The surface this nanobody covers is a patch of loops and helices on a rhodanese-like domain-containing protein from a Saprospiraceae bacterium. All structures and binding effects described here are model predictions, not experimental findings.

Target sequence: MRFLFSFFIIFVLFSCKNNVADTVITDQHQQSERQITTNEPITKNIEADEAKKMLESNPDIMVLDVRTPEETNQGILQKAIIIDIYDPGFNAKIDQLDKEKTYIVYCAAGGRSATACQMMTEKGFKKLYNLSGGYRAWNK

Starting nanobody sequence: QVQLVESGGGLVQVGGSLRLSCVVSGSISRFLLVGWYRQAPGKRREMVADINIDGIADYAGSVKGRFTISRDNAKKTSYLQMNNVKPEDTGVYYCRLIGGGHYWGQGTQVTVSS

Predicted starting complex, target first:
Amino acid sequence: MRFLFSFFIIFVLFSCKNNVADTVITDQHQQSERQITTNEPITKNIEADEAKKMLESNPDIMVLDVRTPEETNQGILQKAIIIDIYDPGFNAKIDQLDKEKTYIVYCAAGGRSATACQMMTEKGFKKLYNLSGGYRAWNK
Amino acid sequence: QVQLVESGGGLVQVGGSLRLSCVVSGSISRFLLVGWYRQAPGKRREMVADINIDGIADYAGSVKGRFTISRDNAKKTSYLQMNNVKPEDTGVYYCRLIGGGHYWGQGTQVTVSS
């Protein structure tokens, strides 16, 4: 019966103790690499109230609007840079931005801007904050 | 090579429902942002809805409350459920993917008749 071999399989799984040493070595290397790379890019979701406080306390923070022209023509956050994520030139336009600055990235509801943050992280941007709820939450 | 194939288009009566599917195939590294666009005769292609990898969706005002976008990440598929369709919903519906590049499907025709 298969269940008699499952008991033997569980006993074979206890042989994974031989892999514990490899796991510990791997964890140590990962911990060392994490310590060396503690300056990893930051990408976080933030709420509108926190974003407003950040902008008030640090005027060097950039604001990036990734919405369509139809949306941005109806209003944008003050001093926002506008780069539509659906623009075929999006990647090229993003590459022209200063990757060492901090960005608050938004769209209408937070979905497109989360995707933009993910793409910008891969391009070496250091500090990215996705505005949860987007433009709609900002104007509550 | 990445391919996007839409299906489920056709003739539908005003007030009816239709479900579109977009299947993404080929070697893609990322299935990040998938959207639906439409082009009515004599009009520019317009965004209808999109949905990111975490399931956060957004809609054009003209379809909000009537259309629902969803995705199945395991199947690399997006769905557009079209309810209470109107004559202005007539057009060619295109799937779009952003995930390392910009990809378009060939489109599927939706025709709303009274």

Residues are numbered sequentially along each chain, not by an antibody scheme. In the starting complex, the target presents I85 and Y86 on a loop, a helix carrying G111, R112, T115, M119 and E122, and the charged residues E71 and R136. All three CDRs and part of the framework face this patch. Each variant makes one or more swaps in the template, meaning the best binder so far, and is compared with it.

## Variant 1: R96F

The R96F variant's predicted affinity rises far above that of the starting design. In CDR3, R96 packs against target Y86 and hydrogen-bonds to its backbone. Phenylalanine gives up that bond but keeps the packing, which suggests that a neutral, hydrophobic neighbor suits the tyrosine ring better than a charged one.

The surrounding contacts also shift. Binder M47 comes to rest on Y86, and binder G100 and H102 gain hydrogen bonds to target N91 and the D87 backbone, respectively. Binder L33 and D50 stop packing on Y86, and L33 also leaves target I85. Some of the benefit may come from this resettling. R96F becomes the template.

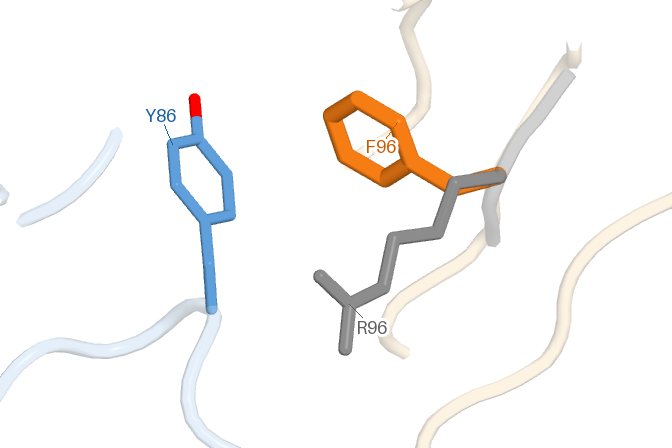
R96F beside target Y86, with the old side chain in gray, the new one in orange and the target in blue. These views use one predicted model apiece and draw its polar contacts as dashes; only those that persist from model to model count as bonds in the text.

## Variant 2: Y59E+I98L+G101P

The takeaway for Y59E+I98L+G101P is that predicted binding improves. In CDR3, L98 keeps the isoleucine's contacts with target I85 and M119 but not with Y86, while binder L33 regains I85. Binder G101 only grazes target N91, and proline makes no lasting contact. In CDR2, position 59 merely brushes target R136 as either tyrosine or glutamate.

These contacts do not explain the gain. Proline may stiffen the loop and glutamate may complement the nearby positive charge, but neither swap is tested alone. All three enter the template.

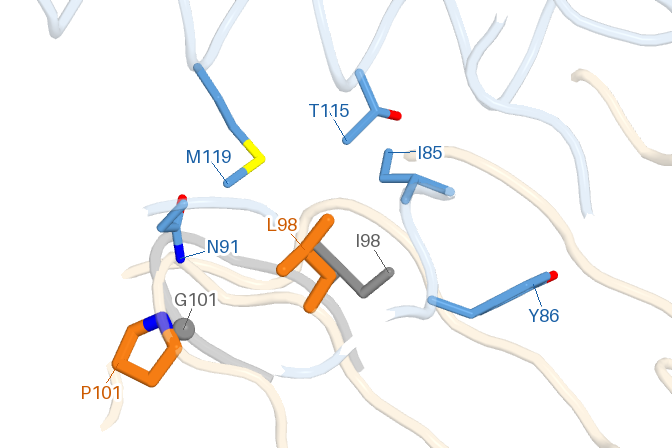
I98L and G101P with target I85, Y86, N91, T115 and M119.

## Variant 3: L32N+D50M+L98I

Computed against the template, L32N+D50M+L98I is strongly negative for binding. Binder D50, in CDR2, forms a salt bridge with target R112 and a hydrogen bond with Y86. Methionine can make neither and only packs on R112. In CDR1, L32N trades packing on target T115 for a hydrogen bond to Q118, while I98 touches the same target residues as L98.

Elsewhere, binder W104 reaches Y86, and binder G100 loses its bond to target N91. Removing the aspartate's polar contacts is a plausible cause of the drop, although the other swaps may contribute. The template is unchanged.

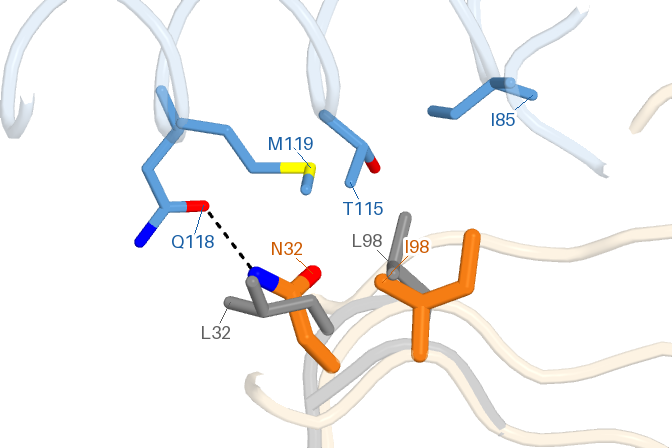
L98I and L32N with target I85, T115, Q118 and M119.

## Variant 4: L32E+I56L+G100M

L32E+I56L+G100M in the binder is predicted to weaken binding sharply. Glutamate at 32 loses the leucine's packing on target T115 and finds no stable partner. L56 still lies against target G111. M100 gives up the glycine's backbone bond to target N91 and instead packs on M119, E122 and K123.

Binder G99 takes over the N91 bond and L98 gains target Y86. However, binder N52 loses its hydrogen bond to the G111 backbone, L33 leaves target I85, and D58 stops packing on target A109. The new contacts apparently fail to offset these losses, and the swaps are discarded.

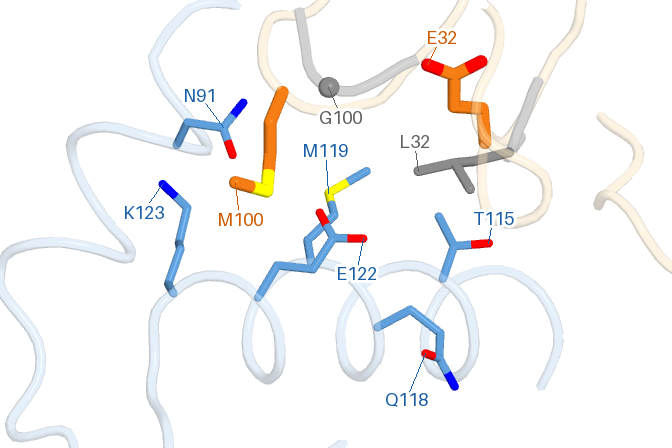
G100M and L32E with target N91, T115, Q118, M119, E122 and K123.

## Variant 5: I53S+D58Y+H102L

The binder bearing I53S+D58Y+H102L is predicted to stick to the target better than the template does. In CDR2, D58 forms salt bridges with target R112 and R136 but also sits close to the like charge of E71. Tyrosine gives up the bridges, hydrogen-bonds to E71 and packs on A108, A109 and R136. A neutral ring with a hydroxyl plausibly fits this mixed-charge site better.

In CDR3, L102 keeps the histidine's packing on target Y86 but loses F90 and the bonds to the I85 and D87 backbone. Binder I53 only skims target Q118, and serine has no persistent contact. Binder M47 gains target T68, while the binder's L33, L98 and G100 lose target I85, M119 and N91, respectively. The gain belongs to the three swaps jointly, and this variant becomes the template.

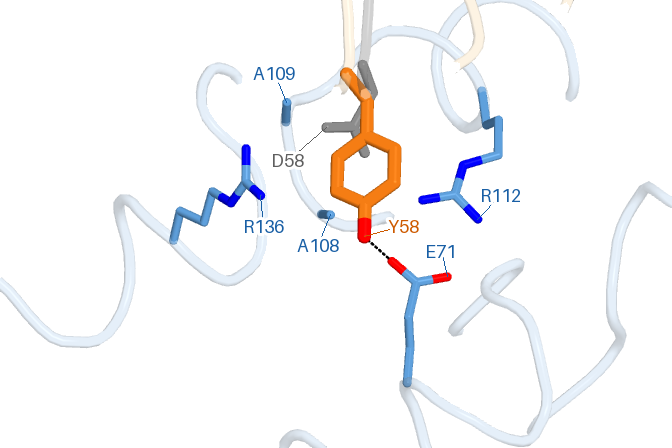
D58Y with target E71, A108, A109, R112 and R136.

## Variant 6: R30N+L33E+F96V

Per the model, R30N+L33E+F96V probably impairs recognition of the target severely. No reliable complex emerges, so only the template's contacts can be described. There, binder R30 forms a salt bridge with target E122, L33 packs on Y86, R112 and T115, and F96 lies against Y86. The swaps remove the bridging charge, put an acid in a packed site and shorten a hydrophobic side chain. Any of these could matter, and none is kept.

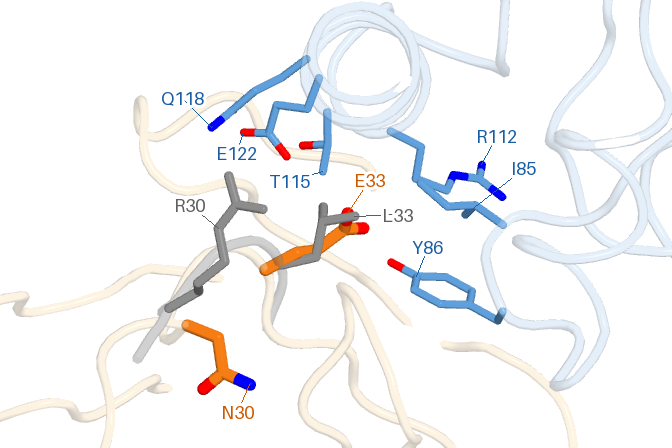
L33E and R30N laid onto the template's pose, with target I85, Y86, R112, T115, Q118 and E122.

## Variant 7: R30E+L33F+Y58H

The R30E+L33F+Y58H variant's predicted affinity sinks far below the template's, and its placement on the target is uncertain. In the template's arrangement, binder E30 would face a like charge at target E122, and F33 would need more room among target Y86, R112 and T115. Binder H58 might not reach target E71 as tyrosine does. These explanations cannot be separated, and the template stands.

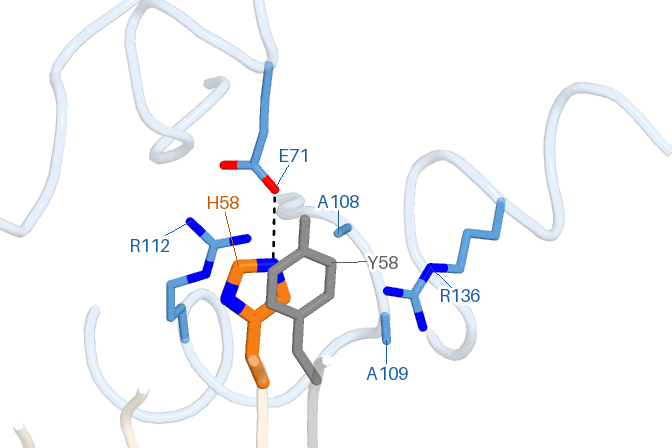
Y58H with target E71, A108, A109, R112 and R136.

## Variant 8: L33R

For L33R, the takeaway is that predicted binding deteriorates greatly. This swap alone leaves the model without a trustworthy binding mode. Binder L33 sits against target Y86, R112 and T115, so arginine would bring a long, positive side chain next to R112. Repulsion, crowding or the cost of burying a charge could each be responsible. Leucine is retained.

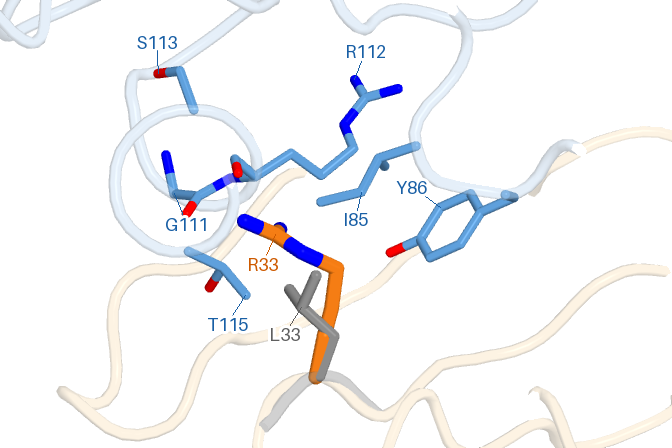
L33R laid onto the template's pose, with target I85, Y86, G111, R112, S113 and T115.

## Variant 9: D50Y+I56T+F96V

Relative to the template, the computed outcome of D50Y+I56T+F96V is strongly negative for binding, with no well-defined complex. Tyrosine at binder position 50 cannot keep the salt bridge to target R112 and may crowd Y86. T56 offers a more polar surface to target G111, and V96 has less reach toward Y86. F96V also appears in variant 6, but its own effect is not isolated in either case. The swaps are dropped.

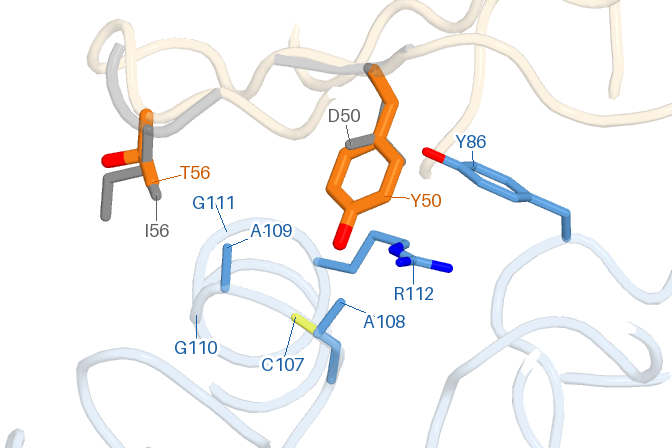
D50Y and I56T laid onto the template's pose, with target Y86 and C107 through R112.

## Variant 10: L32W+F96G+L102G

In the binder, L32W+F96G+L102G is expected to weaken binding greatly, and the model cannot place the variant with confidence. The glycines remove CDR3 side chains that pack on target Y86, while tryptophan adds bulk where binder L32 meets target T115. Stripping the cover from Y86 is a likely cause, though a looser loop or a clash at position 32 could contribute. The template remains.

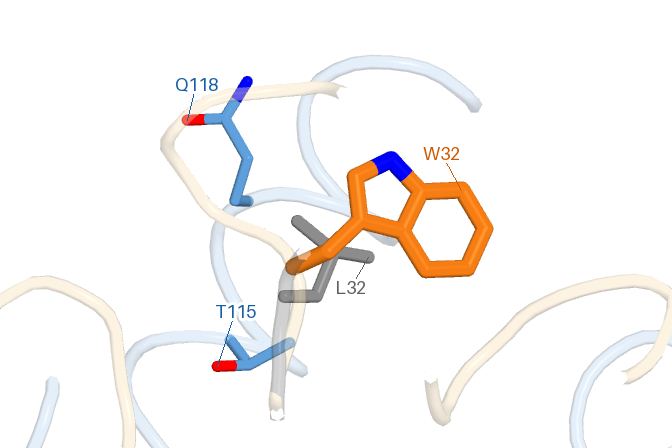
L32W with target T115 and Q118.

## Variant 11: F96L

The binder bearing F96L is predicted to hold the target about as well as the template does. Leucine packs on target Y86 as phenylalanine did, and binder Y37 also comes into contact with that ring. Position 96 therefore seems to need a sizeable hydrophobic side chain, which need not be aromatic. With no clear gain, F96 stays.

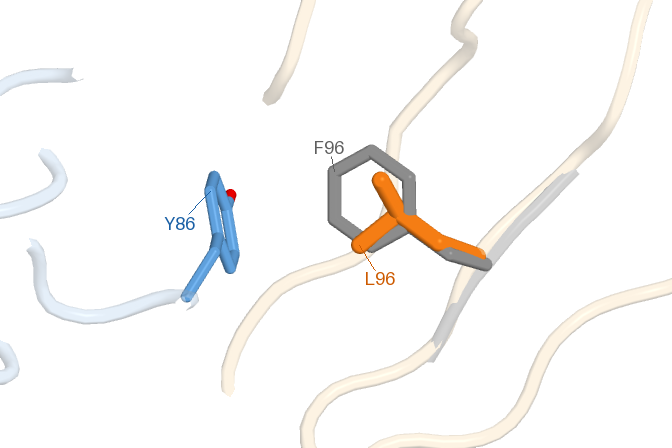
F96L beside target Y86.

## Variant 12: L33M

According to the model, L33M probably leaves recognition of the target intact. Methionine preserves the leucine's packing on target Y86, R112 and T115 and also reaches G111, to no clear benefit. Together with L33R, this suggests that the site accepts a flexible, neutral side chain of roughly leucine's size. The template keeps L33.

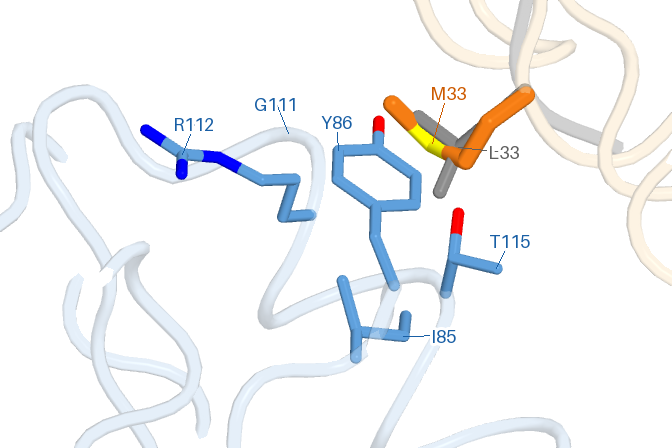
L33M with target I85, Y86, G111, R112 and T115.

## Variant 13: I56V

The I56V variant's predicted affinity stays about level with the template's. Both side chains pack on target G111, where the lack of a side chain allows close approach to the backbone. The extra carbon of isoleucine appears to add little. The swap is not carried forward.

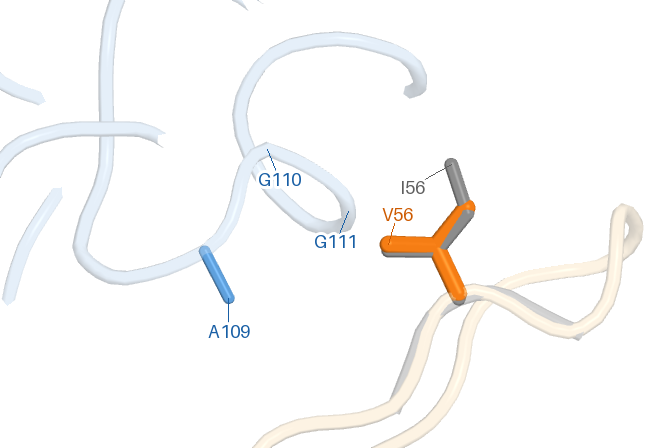
I56V with target A109, G110 and G111.

## Variant 14: L102I

The takeaway for L102I is that predicted binding holds steady. Isoleucine packs on target Y86 just as leucine does, so this CDR3 position seems indifferent to the change in branching. L102 remains in the template.

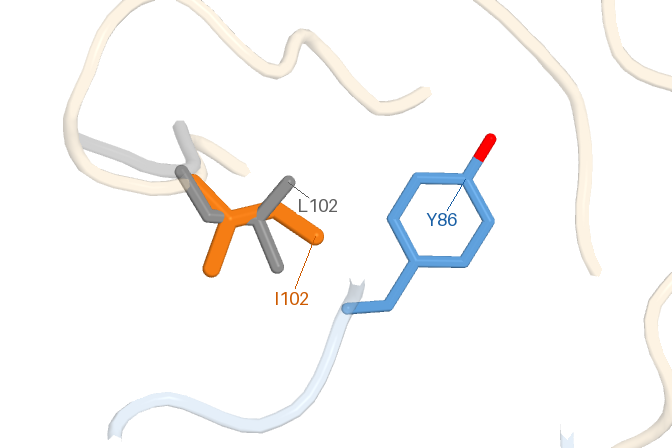
L102I beside target Y86.

## Variant 15: D50E

Computed against the template, D50E is markedly negative for binding. Glutamate keeps the hydrogen bond to target Y86 and both the salt bridge and the packing with R112, so its own contacts do not explain the drop. Binder M47, however, loses its packing on target T68 and Y86. The longer side chain may preserve its bonds only by shifting the neighboring interface, which implies that length matters here as well as charge. D50 is kept.

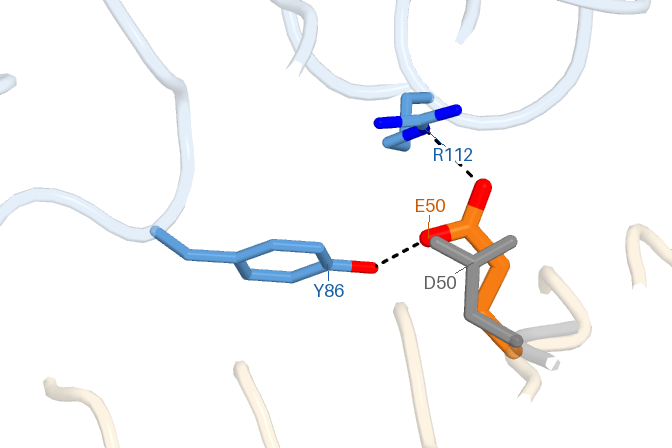
D50E with target Y86 and R112.

## Variant 16: Y58D+F96R+L98I

Y58D+F96R+L98I in the binder is predicted to weaken binding substantially. All three swaps restore starting residues. Binder D58 regains salt bridges to target R112 and R136, but loses the tyrosine's packing on A108 and R136 and again faces the like charge of E71. Binder R96 makes only glancing contact with target Y86 and P88, and L102 leaves Y86.

Binder I98 adds target Y86 and M119, and binder L33 and Y37 gain target I85 and Y86, respectively, but these contacts do not rescue the variant. The result is consistent with variants 1 and 5, although the cost cannot be divided among the swaps. The template is unchanged.

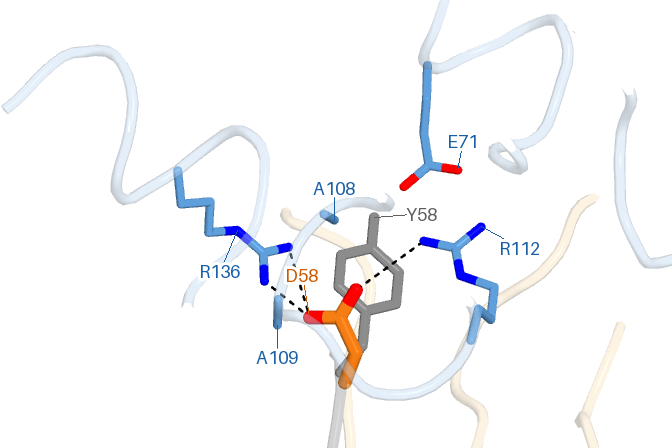
Y58D with target E71, A108, A109, R112 and R136.

## Final design and target preferences

The best design overall is variant 5, which carries I53S+D58Y+Y59E+R96F+I98L+G101P+H102L relative to the start. Its interface is modelled with confidence, and its predicted binding is far better than that of the starting design.

Final nanobody sequence: QVQLVESGGGLVQVGGSLRLSCVVSGSISRFLLVGWYRQAPGKRREMVADINSDGIAYEAGSVKGRFTISRDNAKKTSYLQMNNVKPEDTGVYYCFLLGGPLYWGQGTQVTVSS

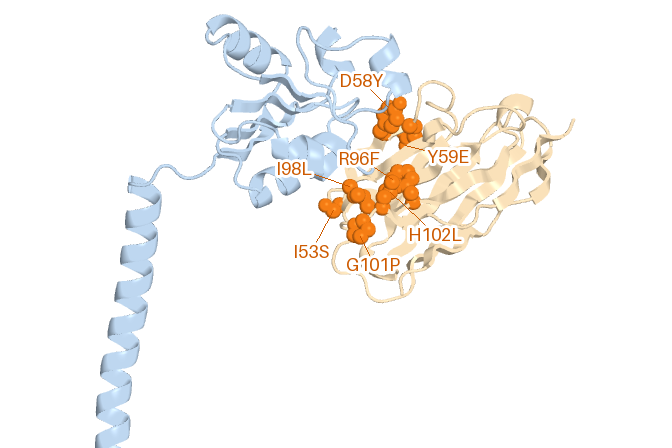
The final complex, with the target in pale blue, the binder in pale orange and the side chains that differ from the start as orange spheres.

The predictions favor a hydrophobic enclosure for target Y86, formed by binder positions 33, 47, 96 and 102, with L98 on the adjacent target I85. Leucine or methionine suits position 33, phenylalanine or leucine suits 96, and leucine or isoleucine suits 102. Within this enclosure, the model prefers aspartate at binder position 50, where it bonds to both Y86 and R112 of the target.

Around that center, isoleucine or valine at binder position 56 covers target G111, whose backbone bonds to binder N52. Binder Y58 pairs with target E71 and packs on A108, A109 and R136, while binder R30 bridges to target E122 and L32 rests on target T115. The support for Y58, R30 and L32 is less direct, because they are only ever changed alongside other residues.

The clearest things to avoid, according to the predictions, are arginine at binder positions 33 or 96 and glutamate at 50. Combinations that remove the charge at 50 or shrink position 96 to valine or glycine also fare poorly. On this surface, the model appears to reward a close fit around Y86 and a precisely placed acid more than added salt bridges.